# An antibody Fv against bacterial ribosomal protein uL23

The target is the large ribosomal subunit protein uL23 from Bacteria, and the binder is an antibody Fv with one heavy and one light chain.

Target sequence: MNIYDVIKKPLITEKTTVEKDDKNVIAFVVNGAANKIEIKAAVEKLFNAQVSAVNTVNVAGKTKRTAKGIGKRSNWKKAYVTLKEGSNVDFFEA

Starting design: VH: EVQLLESGGGLVQPGGSLRLSCAASGFTFSKSLMSWVRQAPGKGLEWVSAINKNGDETYYADSVKGRFTISRDNSKNTLYLQMNSLRAEDTAVYYCAKVTSLILYWGQGTLVTVSS VL: DIQMTQSPSSLSASVGDRVTITCRASQSIVFLLNWYQQKPGKAPKLLIYAADNLQSGVPSRFSGSGSGTDFTLTISSLQPEDFATYYCQQNLNKTALTFGQGTKVEIK

The predicted pose of the binder on its target:
């Protein structure tokens, strides 16, 4: 898989900001076909970082009401990427 | 909060020299990638130079290579730009910038005018 | 060398109009695209980061979209204080930053 197709966007929430500060973990929405090896390589390339672990979660799309009745939003995949000690990804301020 | 304050701008003749300073506070300066960006009057933004956190890797736009030198003093939380052999086209507001993985933080700029 | 091309270079619009500015990168920059607003005599102000994230304190009429090479800044209902020049900036190559040439927005 093309390295630029692996990571779709950063997940920037109160939860992920706390986990970054506490556990050196950053989160992304990733391509559903991407595996942990590809996710590690993409994060290391894009952010010049060293990754110690990748944990992925497939998230079921929520149901919603549509004009034709009940529909479902697309499933999506997120990745929690743990950085090695001494590796830092500074998204914002120190 | 991140604060960046540029100084050292002024009027200089072509061929002259100036040294710009940027006083940094509100973040760990010694861990930050730093950059200079300039804007000529009525023109767009142009990247000038960058320096890594410990100062051992420096980067320059082609328009300034060999004439400008970026440096830093991490003990004083200060970024510098030594500008030599100045030309009229170097006339601009010079901004100090902190570069992060997602965003830039900007100073307010200092004006350099190169005119005879 | 990542070239950033903005369109249009200038525009005039009325208060309340929807304004769209586009930015194209010469290669994929994934989502690493920022939008700035600059008023005369002032430093650039961050509006949107990582393509579609609204910076704190920026009015919700501003929004961003796009990924890869094509990006858009939208002002849903133009206000008098939105008279400014807008710039896109790629943040993929952090040691050779590049900017779009700017879009001047004039309110009539």
């Amino acid at each position: 898989m093309n390295i630029y197709d692996v990571i779709k966007k950063p997940l920037i929430t109160e939860k992920t900001t706390v986990e970054k500060d506490d556990k050196n973990v950053i989160a992304f929405v990733v391509n559903g076909a991407a595996n942990k090896i590809e996710i590690k390589a993409a994060v290391e390339k894009l952010f010049n970082a060293q990754v110690s672990a990748v944990n992925t979660v497939n998230v079921a799309g929520k149901t919603k009401r549509t004009a034709k009745g009940i529909g479902k939003r697309s499933n999506w995949k997120k990745a929690y990427v743990t950085l090695k000690e001494g590796s830092n990804v500074d998204f914002f301020e120190a | 909060e991140v604060q960046l304050l540029e100084s050292g701008g002024g009027l200089v003749q072509p061929g002259g020299s100036l040294r710009l300073s940027c006083a940094a506070s509100g973040f760990t300066f010694s861990k930050s990638l730093m950059s200079w960006v300039r804007q000529a009057p009525g023109k767009g933004l142009e990247w000038v130079s960058a320096i890594n956190k410990n100062g051992d890797e420096t980067y320059y736009a082609d328009s300034v290579k060999g004439r400008f030198t970026i440096s830093r003093d991490n003990s004083k939380n200060t970024l510098y730009l030594q500008m030599n052999s100045l030309r009229a086209e170097d006339t601009a507001v010079y901004y100090c910038a902190k570069v992060t993985s997602l965003i830039l933080y900007w100073g307010q700029g200092t004006l350099v005018t190169v005119s005879s | 060398d990542i070239q950033m091309t903005q369109s249009p270079s200038s525009l005039s619009a009325s208060v309340g109009d929807r304004v769209t500015i586009t930015c194209r990168a010469s290669q994929s920059i994934v989502f690493l695209l920022n939008w700035y607003q600059q008023k005369p005599g002032k430093a650039p102000k961050l509006l949107i980061y990582a393509a579609d994230n609204l910076q704190s304190g920026v009015p919700s009429r501003f929004s961003g979209s796009g990924s890869g090479t094509d990006f858009t800044l939208t002002i849903s209902s133009l206000q008098p204080e939105d008279f400014a020049t807008y710039y896109c900036q790629q943040n993929l190559n952090k040691t050779a930053l590049t900017f779009g040439q700017g879009t001047k927005v004039e309110i009539k």

The structures and the effects on binding described here were computed with a structure prediction model, not measured, and may not reflect real binding. Residues are numbered sequentially along each chain, not by an antibody scheme.

## Light F31→W

The first candidate carried a single mutation in CDR-L1, light F31→W, and its computed binding went down. In the parent, F31 lay against target residues I7, K8, K9, P10 and F47. The tryptophan kept the first four and hydrogen-bonded to the backbone of I7 and K8, but lost F47. The new polar contacts apparently did not make up for the lost aromatic one. The parent stayed as it was.

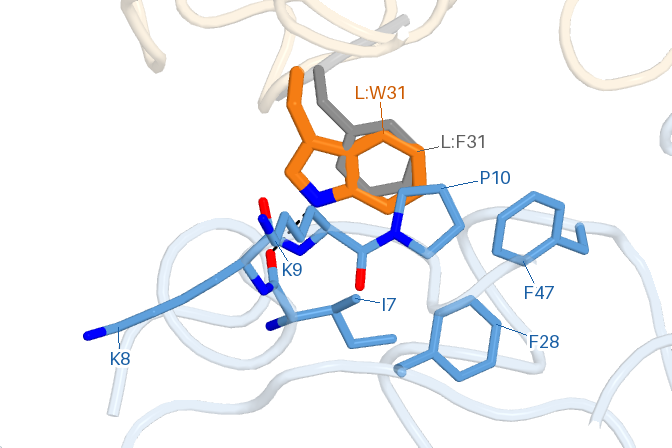
Close-up of light F31→W (old side chain gray, new one orange) with target residues I7, K8, K9, P10, F28 and F47 in blue. Here and below, any dashes link polar atoms that lie close in one sampled model; some don't hold up in repeat predictions, and the text doesn't count them.

## Heavy L102→K with light L92→D

This candidate paired heavy L102→K in CDR-H3 with light L92→D in CDR-L3, and it was expected to be a weaker binder. Heavy L102 had rested on target F91; the lysine left it for E93, packing there and hydrogen-bonding to its backbone. Light L92 had only grazed Y4 and L46, and the aspartate made no lasting contact. The whole pose shifted, and the salt bridges from heavy K98 to D90 and from light D52 to K9 disappeared. Putting charge in place of two greasy side chains probably suited this hydrophobic surface poorly, though the pair cannot be separated. The parent was kept.

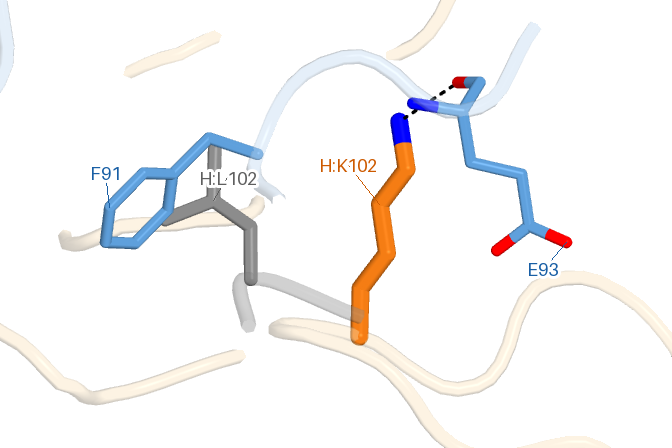
Close-up of heavy L102→K, the old binder laid onto the new pose, with target residues F91 and E93.

## Heavy L102→V with light F31→I

Here heavy L102→V was combined with light F31→I, and the modelled interaction became far weaker. In the parent, heavy L102 covered target F91, while light F31 spanned I7, K8, K9, P10 and F47. With both side chains trimmed, the model could no longer place the antibody with any confidence, so there are no new contacts to interpret. Both replacements are still hydrophobic but smaller, and isoleucine lacks the aromatic ring, so lost contact area is a plausible cause. Which mutation did more harm is unknown. The parent did not change.

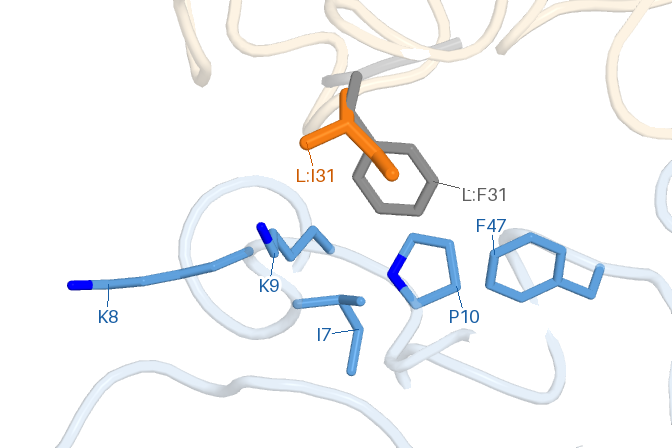
Close-up of light F31→I with target residues I7, K8, K9, P10 and F47.

## Heavy I103→V

Heavy I103→V, a lone mutation in CDR-H3, left predicted binding about where it was. The isoleucine had sat against target F92, and the valine did the same. The two side chains differ by one methylene group, so a small effect is unsurprising. With no gain to carry forward, the parent kept its isoleucine.

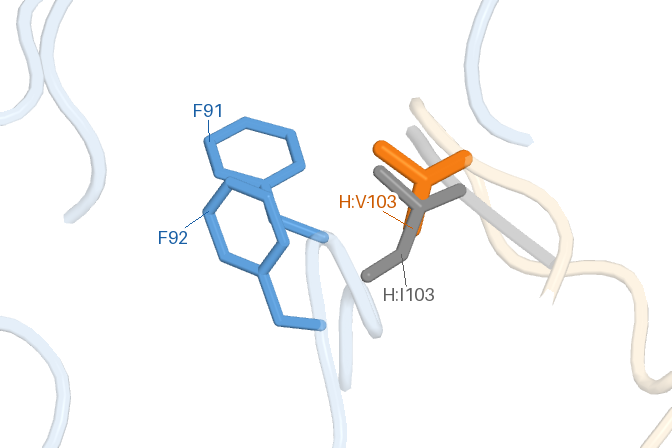
Close-up of heavy I103→V with target residues F91 and F92.

## Light K94→R

Light K94→R, in CDR-L3, was predicted to improve binding. The lysine had come close to target L46 without settling there. The arginine side chain formed a hydrogen bond to the backbone of L46. Positive charge was conserved, so the benefit more likely comes from arginine's greater capacity for hydrogen bonding. This candidate became the new parent.

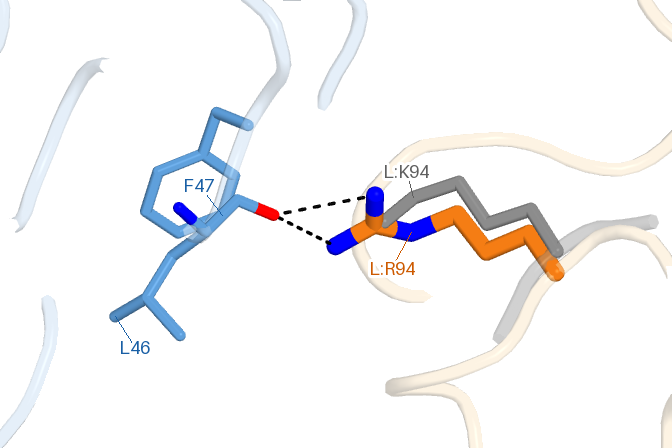
Close-up of light K94→R with target residues L46 and F47.

## Heavy L102→I with light Y49→Q

Heavy L102→I was tried together with light Y49→Q, a framework position beside CDR-L2, and computed binding fell. In the parent, heavy L102 touched target F91 and F92; the isoleucine touched F47 and F91 instead. Light Y49 had packed against I12 and F92, and the glutamine held only F92. Nearby, heavy T100 and Y105 lost their hydrogen bonds to the backbone of F91 and F92, and heavy I103 came away from F92. Weaker cover over F92 may explain the drop, but the two mutations cannot be judged apart. The parent, with R94, was retained.

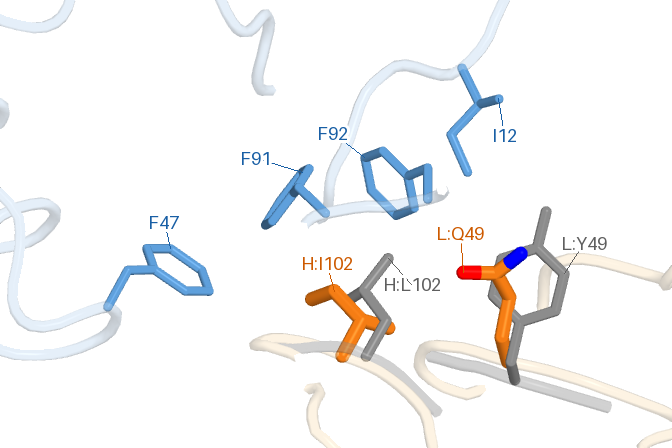
Close-up of heavy L102→I and light Y49→Q with target residues I12, F47, F91 and F92.

## Light R94→S

Light R94→S tested the arginine now in the parent, and the predicted interaction weakened. The serine did not reach the target, so the hydrogen bond to the backbone of L46 was gone. Light F31 also lost its contact with F47. Serine is polar but short, and is probably too small to bridge the gap. R94 remained in the parent.

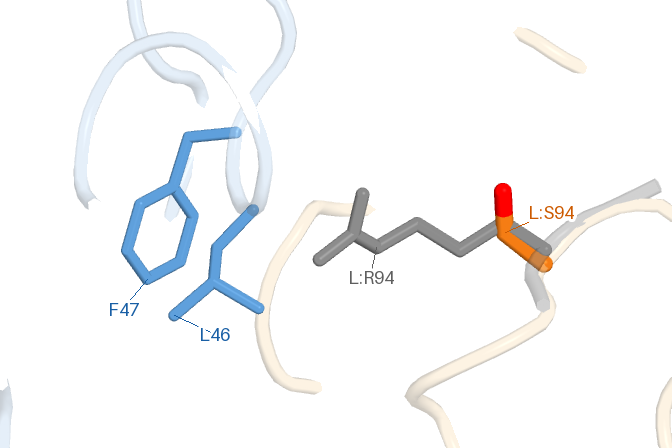
Close-up of light R94→S with target residues L46 and F47.

## Heavy Y105→G with light L32→F

This candidate joined heavy Y105→G, in CDR-H3, to light L32→F, in CDR-L1, and was expected to be a stronger binder. Heavy Y105 had hydrogen-bonded to the backbone of target F92; glycine, with no side chain, made no steady contact. Light L32 had not engaged the target, whereas the phenylalanine packed against L46 and F47. Heavy V2, in the framework, also came to rest on E93. The new aromatic contact may have outweighed the lost hydrogen bond, but neither mutation was tested alone. Both went into the new parent.

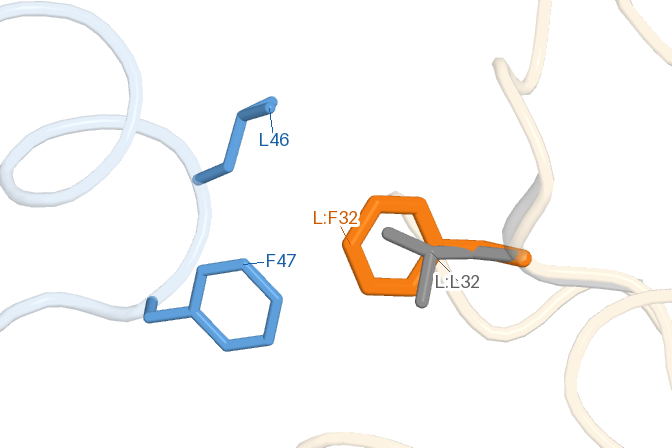
Close-up of light L32→F with target residues L46 and F47.

## Light V30→T

Light V30→T, in CDR-L1, was predicted to impair binding. Valine had packed on target Y4, and threonine still did. The contacts therefore do not show what was lost. Threonine is close to valine in size but carries a hydroxyl, so a cost for placing a polar group against Y4 is one possibility. The parent kept V30.

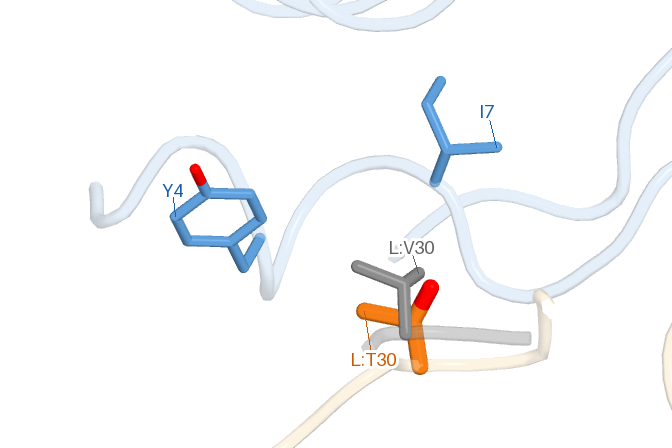
Close-up of light V30→T with target residues Y4 and I7.

## Light R94→S, with light F32 and heavy G105 in place

Light R94→S was made again on the newer parent, and again computed binding went down. As before, the serine made no steady contact and the hydrogen bond to the backbone of L46 vanished. This time no other listed contact was lost, which fits the idea that the arginine's own bond matters. The parent stood.

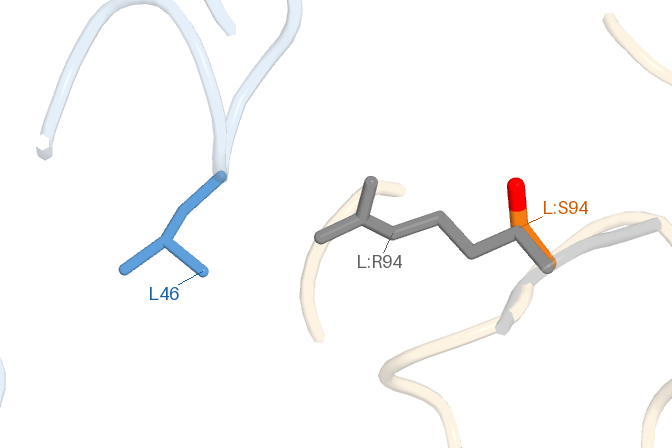
Close-up of light R94→S with target residue L46.

## Heavy S101→I

Heavy S101→I, in CDR-H3, made for a weaker modelled interaction. The parent's serine packed on target F47 and F91, and its backbone was hydrogen-bonded to the backbone of D90. Isoleucine kept both phenylalanine contacts, but the backbone bond was lost. The bulkier, branched side chain may have disturbed the loop's fit against D90. S101 was left in the parent.

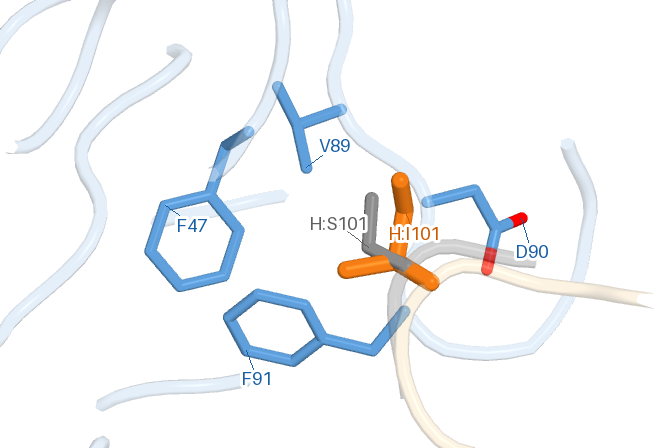
Close-up of heavy S101→I with target residues F47, V89, D90 and F91.

## Heavy I103→K

Heavy I103→K brought no real change in predicted binding. The isoleucine had packed on target F92; the lysine lay against A94 instead. Heavy T100 lost its hydrogen bond to the backbone of F91, and light Y49 lost its contact with F92. On contacts alone a decline might have been expected, and the model gives no clear reason for its absence. The mutation was not carried forward.

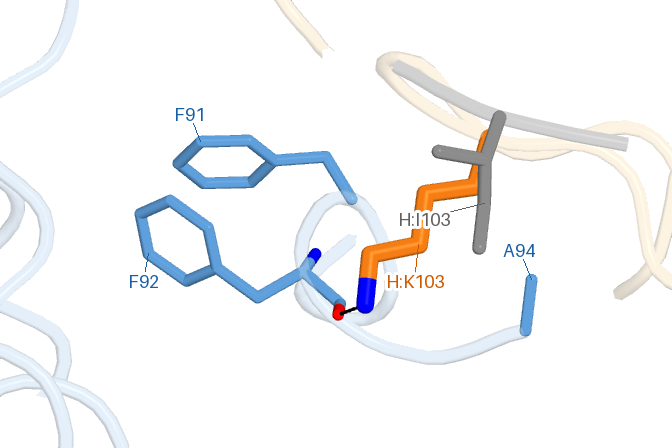
Close-up of heavy I103→K with target residues F91, F92 and A94.

## Heavy F27→M with light A50→E

Heavy F27→M, in CDR-H1, was combined with light A50→E, in CDR-L2, and predicted binding collapsed. Heavy F27 had only skimmed target E93, while light A50 packed on P10. The model found no trustworthy placement for the new pair. A large, charged glutamate where a small alanine had met P10 is a reasonable suspect, but the pairing leaves that unproven. The parent was unaffected.

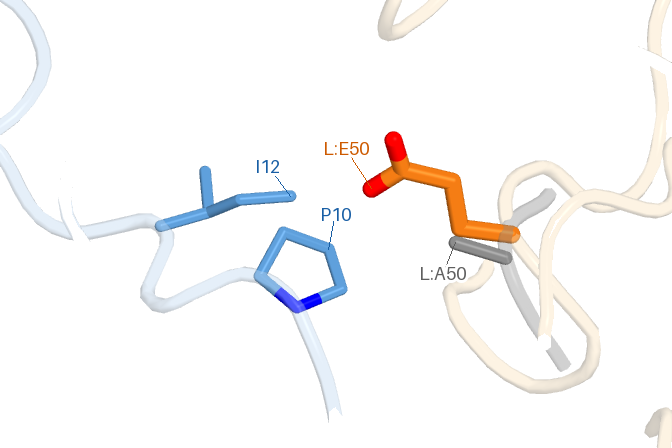
Close-up of light A50→E with target residues P10 and I12.

## Heavy I103→V, with light F32 and heavy G105 in place

Heavy I103→V was repeated on the newer parent, and this time it was predicted to improve binding. Both side chains packed on target F92, just as in the earlier attempt, so the contacts do not explain the gain. The surroundings had changed, with R94, F32 and G105 now present, and the valine may suit them better. V103 entered the parent.

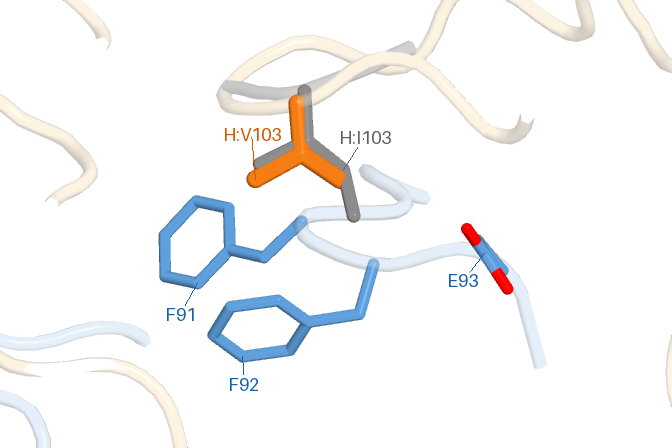
Close-up of heavy I103→V with target residues F91, F92 and E93.

## Heavy F27→Y

Heavy F27→Y, in CDR-H1, left computed binding essentially level. Phenylalanine and tyrosine alike came only marginally near target E93. The added hydroxyl found no partner, which fits the flat result. F27 stayed.

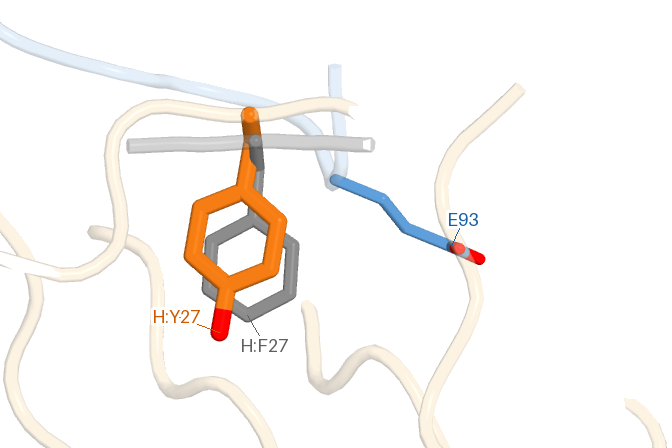
Close-up of heavy F27→Y with target residue E93.

## The final design

The best design was therefore the parent that had gained V103. It differs from the start by light K94→R and L32→F and heavy Y105→G and I103→V, and it is predicted to bind far better than the starting design.

Final design: VH: EVQLLESGGGLVQPGGSLRLSCAASGFTFSKSLMSWVRQAPGKGLEWVSAINKNGDETYYADSVKGRFTISRDNSKNTLYLQMNSLRAEDTAVYYCAKVTSLVLGWGQGTLVTVSS VL: DIQMTQSPSSLSASVGDRVTITCRASQSIVFFLNWYQQKPGKAPKLLIYAADNLQSGVPSRFSGSGSGTDFTLTISSLQPEDFATYYCQQNLNRTALTFGQGTKVEIK

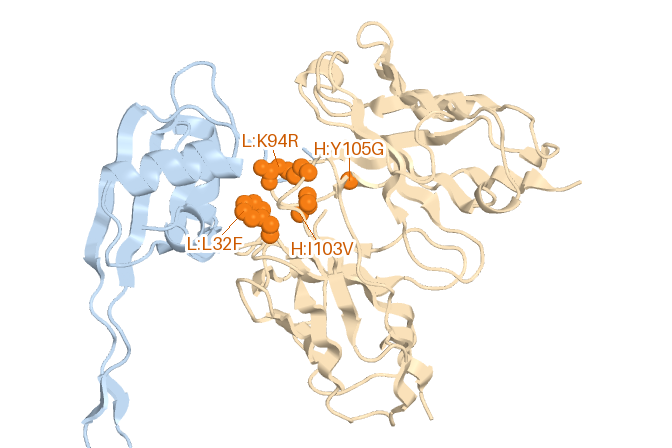
The whole final complex, target pale blue and binder pale orange, with the side chains that differ from the start as orange spheres.

## What this target wants from a binder

The predictions favor a binder that covers the target's hydrophobic patch, F47, F91 and F92 with nearby P10 and L46, and hydrogen-bonds to the exposed backbone around it. Light F31 is best left as phenylalanine: tryptophan was worse, and isoleucine failed in a pair. Light F32 adds aromatic contact with L46 and F47, though its benefit was seen only alongside heavy Y105→G. Light 94 wants a long side chain that can hydrogen-bond to the backbone of L46; arginine did so, and serine fell short twice.

In CDR-H3, heavy S101 should stay small to keep its backbone pairing with D90. Heavy L102 is the safe choice over F91, since lysine, valine and isoleucine all came with losses, but always beside a second mutation. Heavy 103 is forgiving, and valine helped only in the later parent. Light V30 should remain nonpolar against Y4. Large or charged groups are best avoided at light A50, next to P10, though that warning rests on a paired mutation. Heavy F27, at the edge, offers little to gain from tyrosine.